# Design review: a minibinder against a gammaproteobacterial sulfite reductase

The starting design is a helical minibinder of 94 residues that lays its first two helices against a sulfite reductase from Gammaproteobacteria, possibly just one domain of that protein. All structures and binding effects here are computed, and none has been measured.

Target sequence: MKKLVYMAAAVALGLSGNALAQDAEAVYAKACGVCHDMGVAGAPKKGDAAAWEPRLAKGMDTLVLSVKQGLNAMPPGGMCTDCSDDDLKATIEYMSKAK

Starting binder sequence: SSPFVVKARPMVAYLRYALSFFYRARAAGTMSRKRLREHLLAMRELREIFRPLVRKSRKAKMSKADREEMERLIEEGEALLEEAIKAMEEALHQ

Predicted structure:
Amino acid sequence: MKKLVYMAAAVALGLSGNALAQDAEAVYAKACGVCHDMGVAGAPKKGDAAAWEPRLAKGMDTLVLSVKQGLNAMPPGGMCTDCSDDDLKATIEYMSKAK
Amino acid sequence: SSPFVVKARPMVAYLRYALSFFYRARAAGTMSRKRLREHLLAMRELREIFRPLVRKSRKAKMSKADREEMERLIEEGEALLEEAIKAMEEALHQ
Repeated sequence: MKKLVYMAAAVALGLSGNALAQDAEAVYAKACGVCHDMGVAGAPKKGDAAAWEPRLAKGMDTLVLSVKQGLNAMPPGGMCTDCSDDDLKATIEYMSKAK
Repeated sequence: SSPFVVKARPMVAYLRYALSFFYRARAAGTMSRKRLREHLLAMRELREIFRPLVRKSRKAKMSKADREEMERLIEEGEALLEEAIKAMEEALHQ
């Protein structure tokens, strides 16, 4: 019983803010990389600090809201239906870092 | 899984999600012409990315299971791109 409780708690923590954000690289690969790898429809490319600078200047809370609402060709949530705000923030940080 | 399947899965998932969103937003009257143009641009650019992925995948070796999944992804992806571009182009001319 305790082993099953621990496994369930570990899975829950991996999906909740209590366990910090989901793995940003994995979220990026499943939901964001389609466009952000190659800059499809003007998406700022992963690792392109110059493209990300003016967007980051708007503030992380604003960027997270834009992802949740959708922006231009980016659909609401960026296709990540199970992402918390912290998951989105971590993923934006992951893709906006300079190479 | 084969690198081709790994790359194609999220592309086809995006195509499904974006086309579904387009139809719902059009029905609700919430799809601006600017956003529609951006979605059409994305579909055209993704078509140009998808075509060589398909061509290269047909030359590559992969397991029987990966081949079957890749062929389903190709069939669905091509159909989704064709439908999306046609529907979005038509919507821009209304």

On binder helix 1, Pro10, Met11 and Tyr14 gather around the target's helical Val34, while Tyr14, Tyr17 and Phe21 cover the target loop bearing Pro75, Pro76 and Met79. On helix 2, Lys34, Arg35, Glu38 and His39 meet the same loop around target Asn72 and Ala73. Further along, binder Leu41, Glu45, Leu46 and Ile49 face the target stretch from Val34 to Ala41. Each round modifies the current lead, which at first is this design.

## Round 1: Tyr14Phe and Ile49Lys

Binder Tyr14 rests against target Val34, Pro75 and Met79 and hydrogen-bonds to the Ala73 backbone. Binder Ile49 touches target Met38. The double variant is one to drop, as it is predicted to bind far worse. It yields no reliable pose to inspect. Either the lost hydroxyl or a charge placed against methionine could be responsible, and this round cannot separate them.

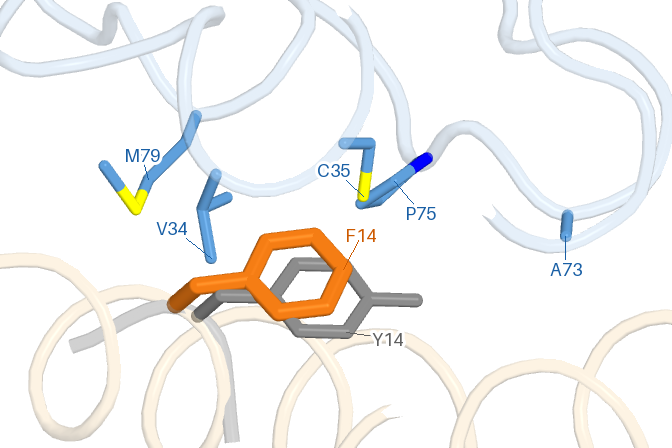
Tyr14Phe beside target Val34, Ala73, Pro75 and Met79, with the old side chain gray, the new one orange and target residues blue. Here and below, any dashes link polar atoms that lie close in one sampled model; some don't hold up in repeat predictions, and the text doesn't count them.

## Round 2: Tyr14Phe and Phe21Tyr

Tyr14Phe is now paired with a substitution at binder Phe21, which leans on target Pro76. The pair is expected to leave the complex about as stable as before, and the lead stays.

Phe14 loses the hydrogen bond but keeps the packing and adds target Cys35. Tyr21 and binder His39 both reach target Pro75. Since Phe14 is tolerated here, Ile49Lys becomes the likelier culprit in round 1.

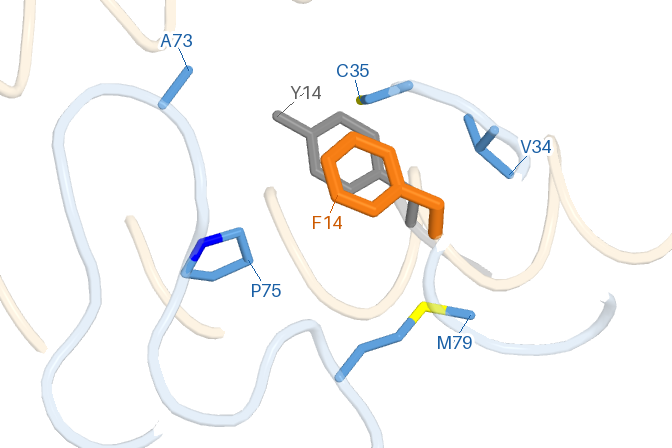
Tyr14Phe with target Val34, Cys35, Ala73, Pro75 and Met79.

## Round 3: Glu45Val

Binder Glu45 lies against target Val40 and hydrogen-bonds to the Ala41 backbone. The valine variant is modelled to engage the target far less strongly than the current lead and is discarded. No dependable pose emerges. Valine is short and cannot form a side-chain hydrogen bond, so the link to this loop is presumably broken.

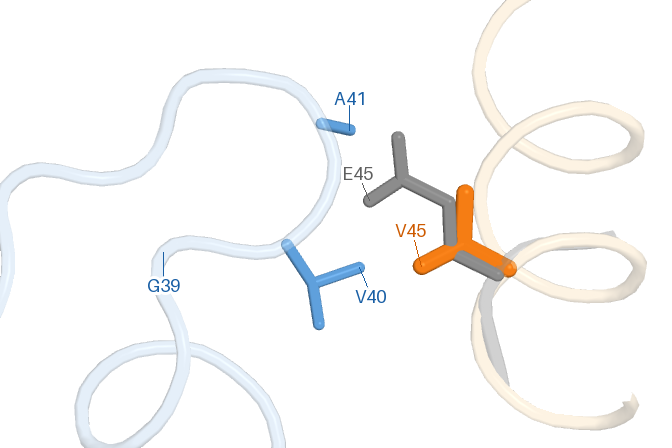
Glu45Val near target Gly39, Val40 and Ala41.

## Round 4: Tyr14Leu

Leucine replaces the binder ring that spans target Val34, Pro75 and Met79 and bonds to Ala73. Predicted binding falls steeply, so the lead keeps tyrosine. The variant cannot be placed on the target with confidence. Given that phenylalanine is tolerated, the missing flat ring is a likelier cause than the missing hydroxyl.

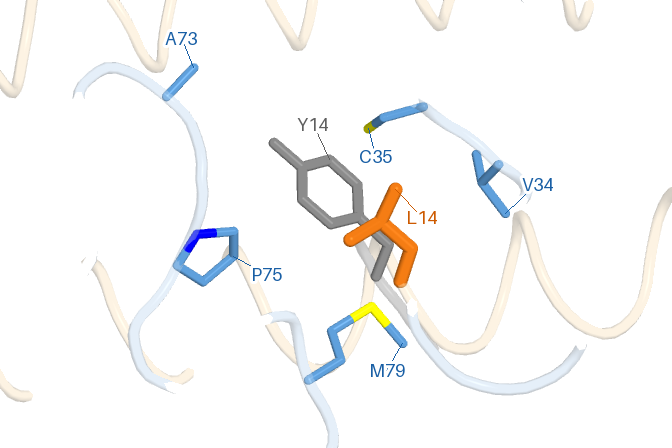
Tyr14Leu amid target Val34, Ala73, Pro75 and Met79.

## Round 5: Glu45Leu

Leucine offers a larger nonpolar replacement for binder Glu45, the partner of target Val40 and the Ala41 backbone. The computed result is a large loss relative to the current lead, which stands. Again the pose is uncertain. Extra bulk rescues nothing, suggesting that this position needs a polar tip for the target backbone.

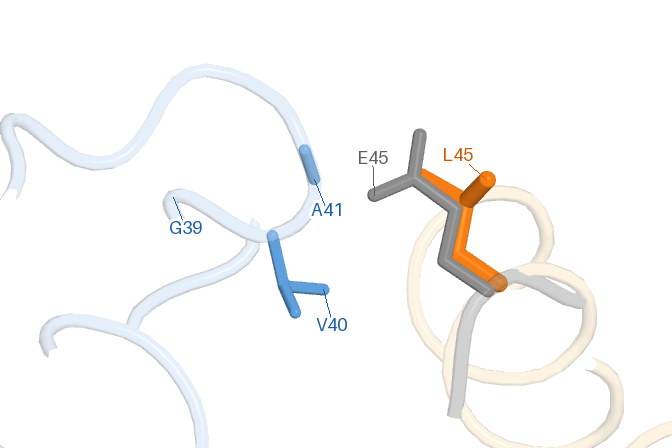
Glu45Leu alongside target Gly39, Val40 and Ala41.

## Round 6: Glu38Thr and Leu41Trp

Binder Glu38 sits against target Asn72 and Ala73, and binder Leu41 against target Ala41. Once both substitutions are made, the predicted interaction is roughly preserved, and neither is adopted.

Thr38 keeps the same neighbors and Trp41 extends to target Gly42, while binder Lys34 loses its hydrogen bond to target Asn72. Small effects may cancel, or both positions may simply accept these side chains.

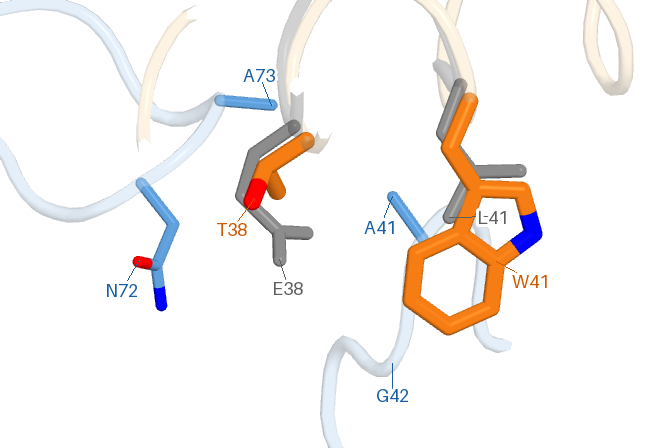
Glu38Thr and Leu41Trp with target Ala41, Gly42, Asn72 and Ala73.

## Round 7: Tyr14Val

Valine puts a small, branched side chain where binder Tyr14 meets target Val34, Ala73, Pro75 and Met79. This variant is predicted to bind much worse and is set aside. It has no trustworthy pose, but valine is probably too short to bridge the target's helix and loop as an aromatic ring does.

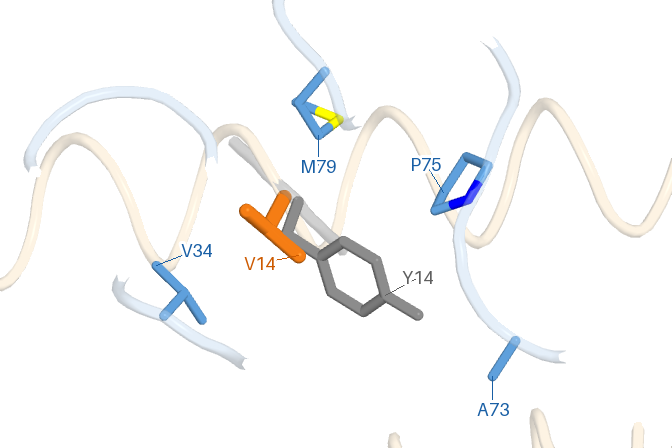
Tyr14Val facing target Val34, Ala73, Pro75 and Met79.

## Round 8: Glu38Met

Binder Glu38, in contact with target Asn72 and Ala73, is replaced on its own. Methionine is expected to strengthen the complex greatly, and this variant becomes the current lead.

Binder Met38 keeps both contacts and also reaches target Ala41, linking two target loops. A long, flexible, nonpolar side chain plausibly suits the alanine methyl groups better than a carboxylate does. The shorter threonine, tested alongside Trp41, also removed the charge but brought no gain, so reach seems to matter. The bond from binder Lys34 to target Asn72 disappears again and appears dispensable.

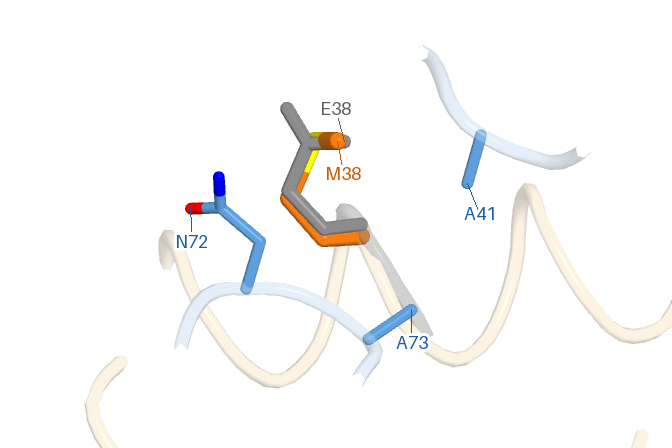
Glu38Met with target Ala41, Asn72 and Ala73.

## Round 9: Phe50Ala

Binder Phe50, on helix 2, has no consistent contact with the target. In the model, the alanine variant engages the target about as strongly as the current lead and is not retained. Ala50 makes no lasting contact either, which fits a position outside the interface.

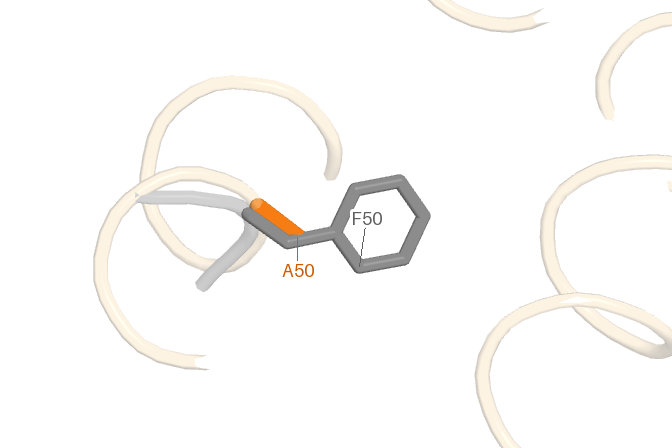
Phe50Ala, with no target residue near enough to draw.

## Round 10: Leu15Phe and Ala18Asp

Binder Leu15 and Ala18 both lie on helix 1, and neither touches the target consistently. With the two substitutions, predicted binding is up on the current lead, and both are carried forward.

Phe15 still makes no stable target contact, and Asp18 only grazes target Ala73 and Pro75. These contacts do not explain the gain, and neither substitution can be credited alone.

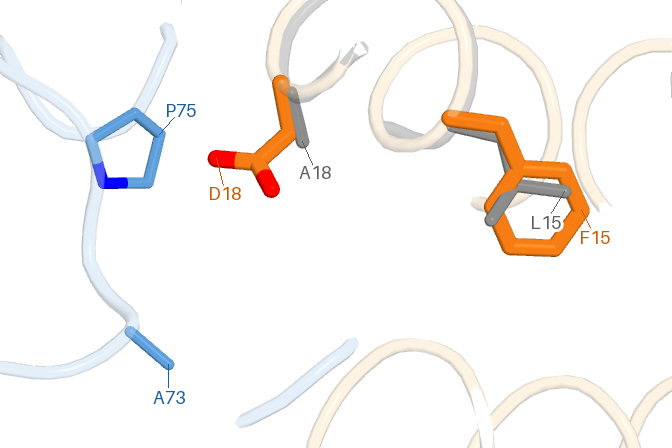
Ala18Asp and Leu15Phe, with target Ala73 and Pro75.

## Round 11: Tyr14Leu and Glu45Gln

In the current lead, binder Tyr14 still covers target Val34, Pro75 and Met79 and bonds to Ala73, while Glu45 bonds to the target Ala41 backbone. The computed outcome for the pair is a loss, so the lead is unchanged.

Gln45 preserves its hydrogen bond. Leu14 holds target Val34 and Met79 but gives up Pro75 and the Ala73 bond. Binder Phe21 also slips off Pro75, while binder Pro10 regains Val34. A looser grip on the proline loop is a plausible cause and agrees with round 4, although a cost from Gln45 cannot be excluded.

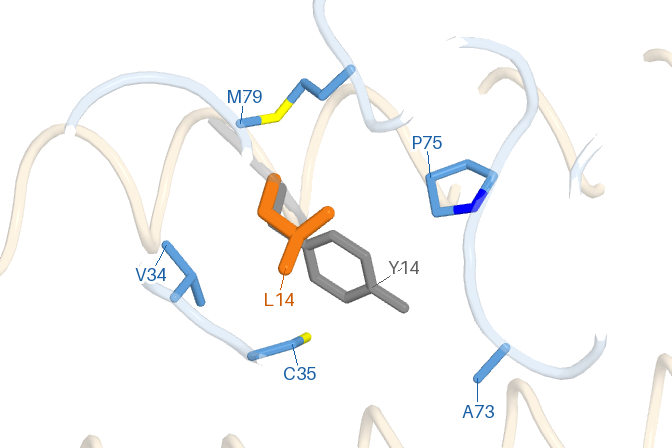
Tyr14Leu next to target Val34, Ala73, Pro75 and Met79.

## Round 12: Tyr14Phe

This substitution, now made alone, removes the hydroxyl that links binder Tyr14 to the target Ala73 backbone. The modelled interaction is essentially preserved, and the lead keeps Tyr14. Phe14 retains target Val34, Pro75 and Met79. The ring evidently matters more than the hydrogen bond, which further implicates Ile49Lys in round 1.

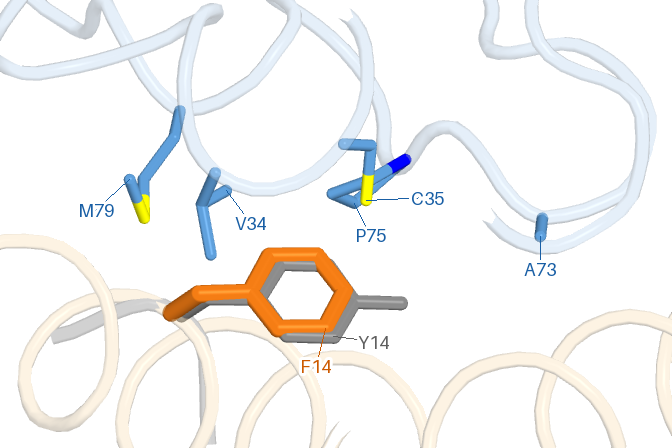
Tyr14Phe against target Val34, Ala73, Pro75 and Met79.

## Round 13: Phe21Tyr

Binder Phe21 covers both target Pro75 and Pro76 in the current lead. The tyrosine variant brings no real gain or loss in predicted binding and is not taken forward. Tyr21 covers the same prolines, and its hydroxyl finds no hydrogen-bond partner on the target, so the two rings seem interchangeable.

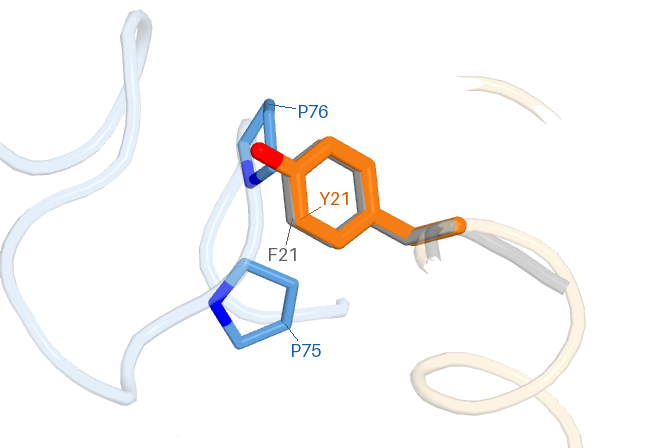
Phe21Tyr beside target Pro75 and Pro76.

## Round 14: Lys86Glu

Binder Lys86 sits on helix 3, without any regular target contact. Reversing its charge is expected to leave the complex much as it was, and the lead keeps lysine. Glu86 likewise stays clear of the target, probably too far away for its charge to matter.

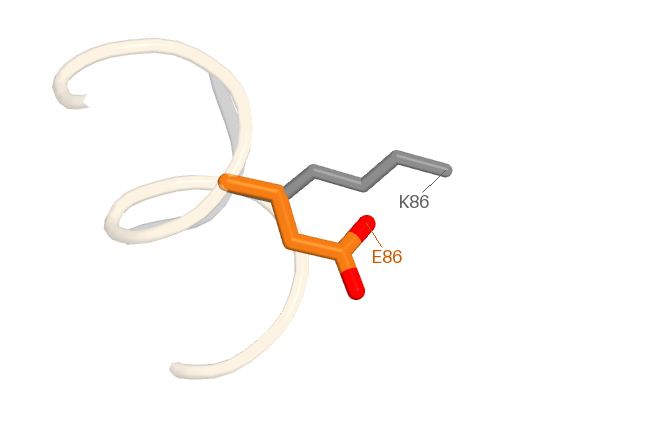
Lys86Glu, with no target residue within drawing range.

## Round 15: Glu45Tyr and Leu46Tyr

Binder Glu45 bonds to the target Ala41 backbone, and binder Leu46 nestles against target Val34 and Val40. The double tyrosine variant is predicted to engage the target far more weakly than the current lead and is dropped. No convincing pose is found. Adjacent large rings may crowd this surface or disrupt the backbone bond, but their effects cannot be separated.

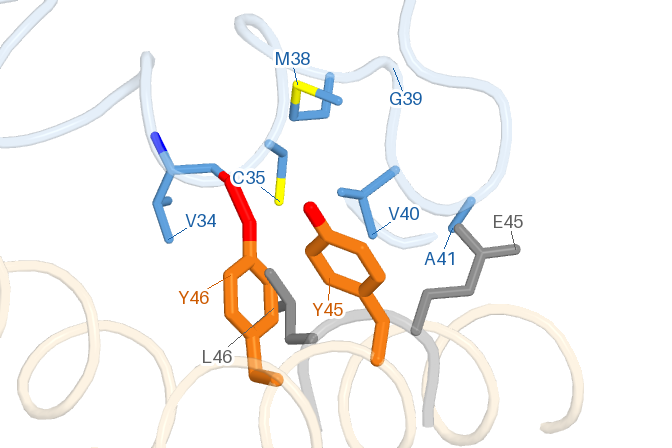
Leu46Tyr and Glu45Tyr near target Val34, Met38, Val40 and Ala41.

## Round 16: Phe21Gly

Glycine removes the binder ring lying over target Pro75 and Pro76. Computed binding is down against the current lead, so Phe21 stays.

Gly21 makes no steady target contact, and binder Arg35 loses its hydrogen bonds to the backbone of target Asn72 and Met74. The ring, whether phenylalanine or tyrosine, may seat the loop so that those bonds can form. Glycine may also loosen helix 1.

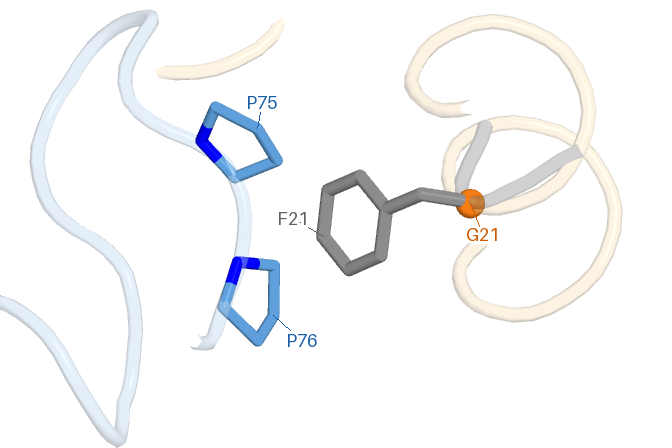
Phe21Gly opposite target Pro75 and Pro76.

## The final design

The best design is the lead from round 10, carrying Leu15Phe, Ala18Asp and Glu38Met. It is predicted to bind far better than the starting design, with a confidently modelled interface.

Final binder sequence: SSPFVVKARPMVAYFRYDLSFFYRARAAGTMSRKRLRMHLLAMRELREIFRPLVRKSRKAKMSKADREEMERLIEEGEALLEEAIKAMEEALHQ

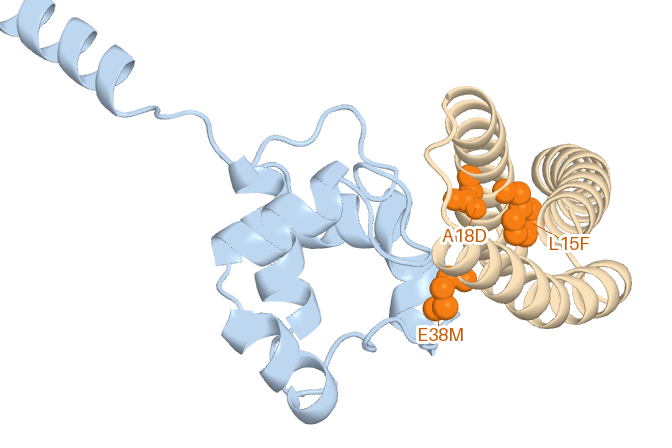
The whole final complex, with the target pale blue, the binder pale orange and side chains that differ from the start as orange spheres.

## What this target wants from a binder

The predictions favor aromatic cover over the target's Val34, Pro75, Pro76 and Met79. Binder positions 14 and 21 each accept phenylalanine or tyrosine, whereas leucine or valine at 14 and glycine at 21 are best avoided. On helix 2, they favor a long nonpolar side chain, methionine, at binder position 38 to span target Ala41, Asn72 and Ala73. Binder position 45 appears to need a polar group for the target Ala41 backbone. Glutamate serves, glutamine keeps the bond but is untested alone, and valine and leucine are strongly disfavored.

With less certainty, the predictions favor aliphatic residues at binder positions 46 and 49, facing target Val34, Val40 and Met38. Lysine at 49 and paired tyrosines at 45 and 46 are poor prospects. Binder Phe15 and Asp18 are best kept together, since their predicted benefit is known only as a pair. Binder Tyr17, Arg35 and His39 hydrogen-bond to the backbone of the target loop from Asn72 to Pro76, but their importance is untested. The substitutions at binder positions 50 and 86, outside the interface, make little predicted difference.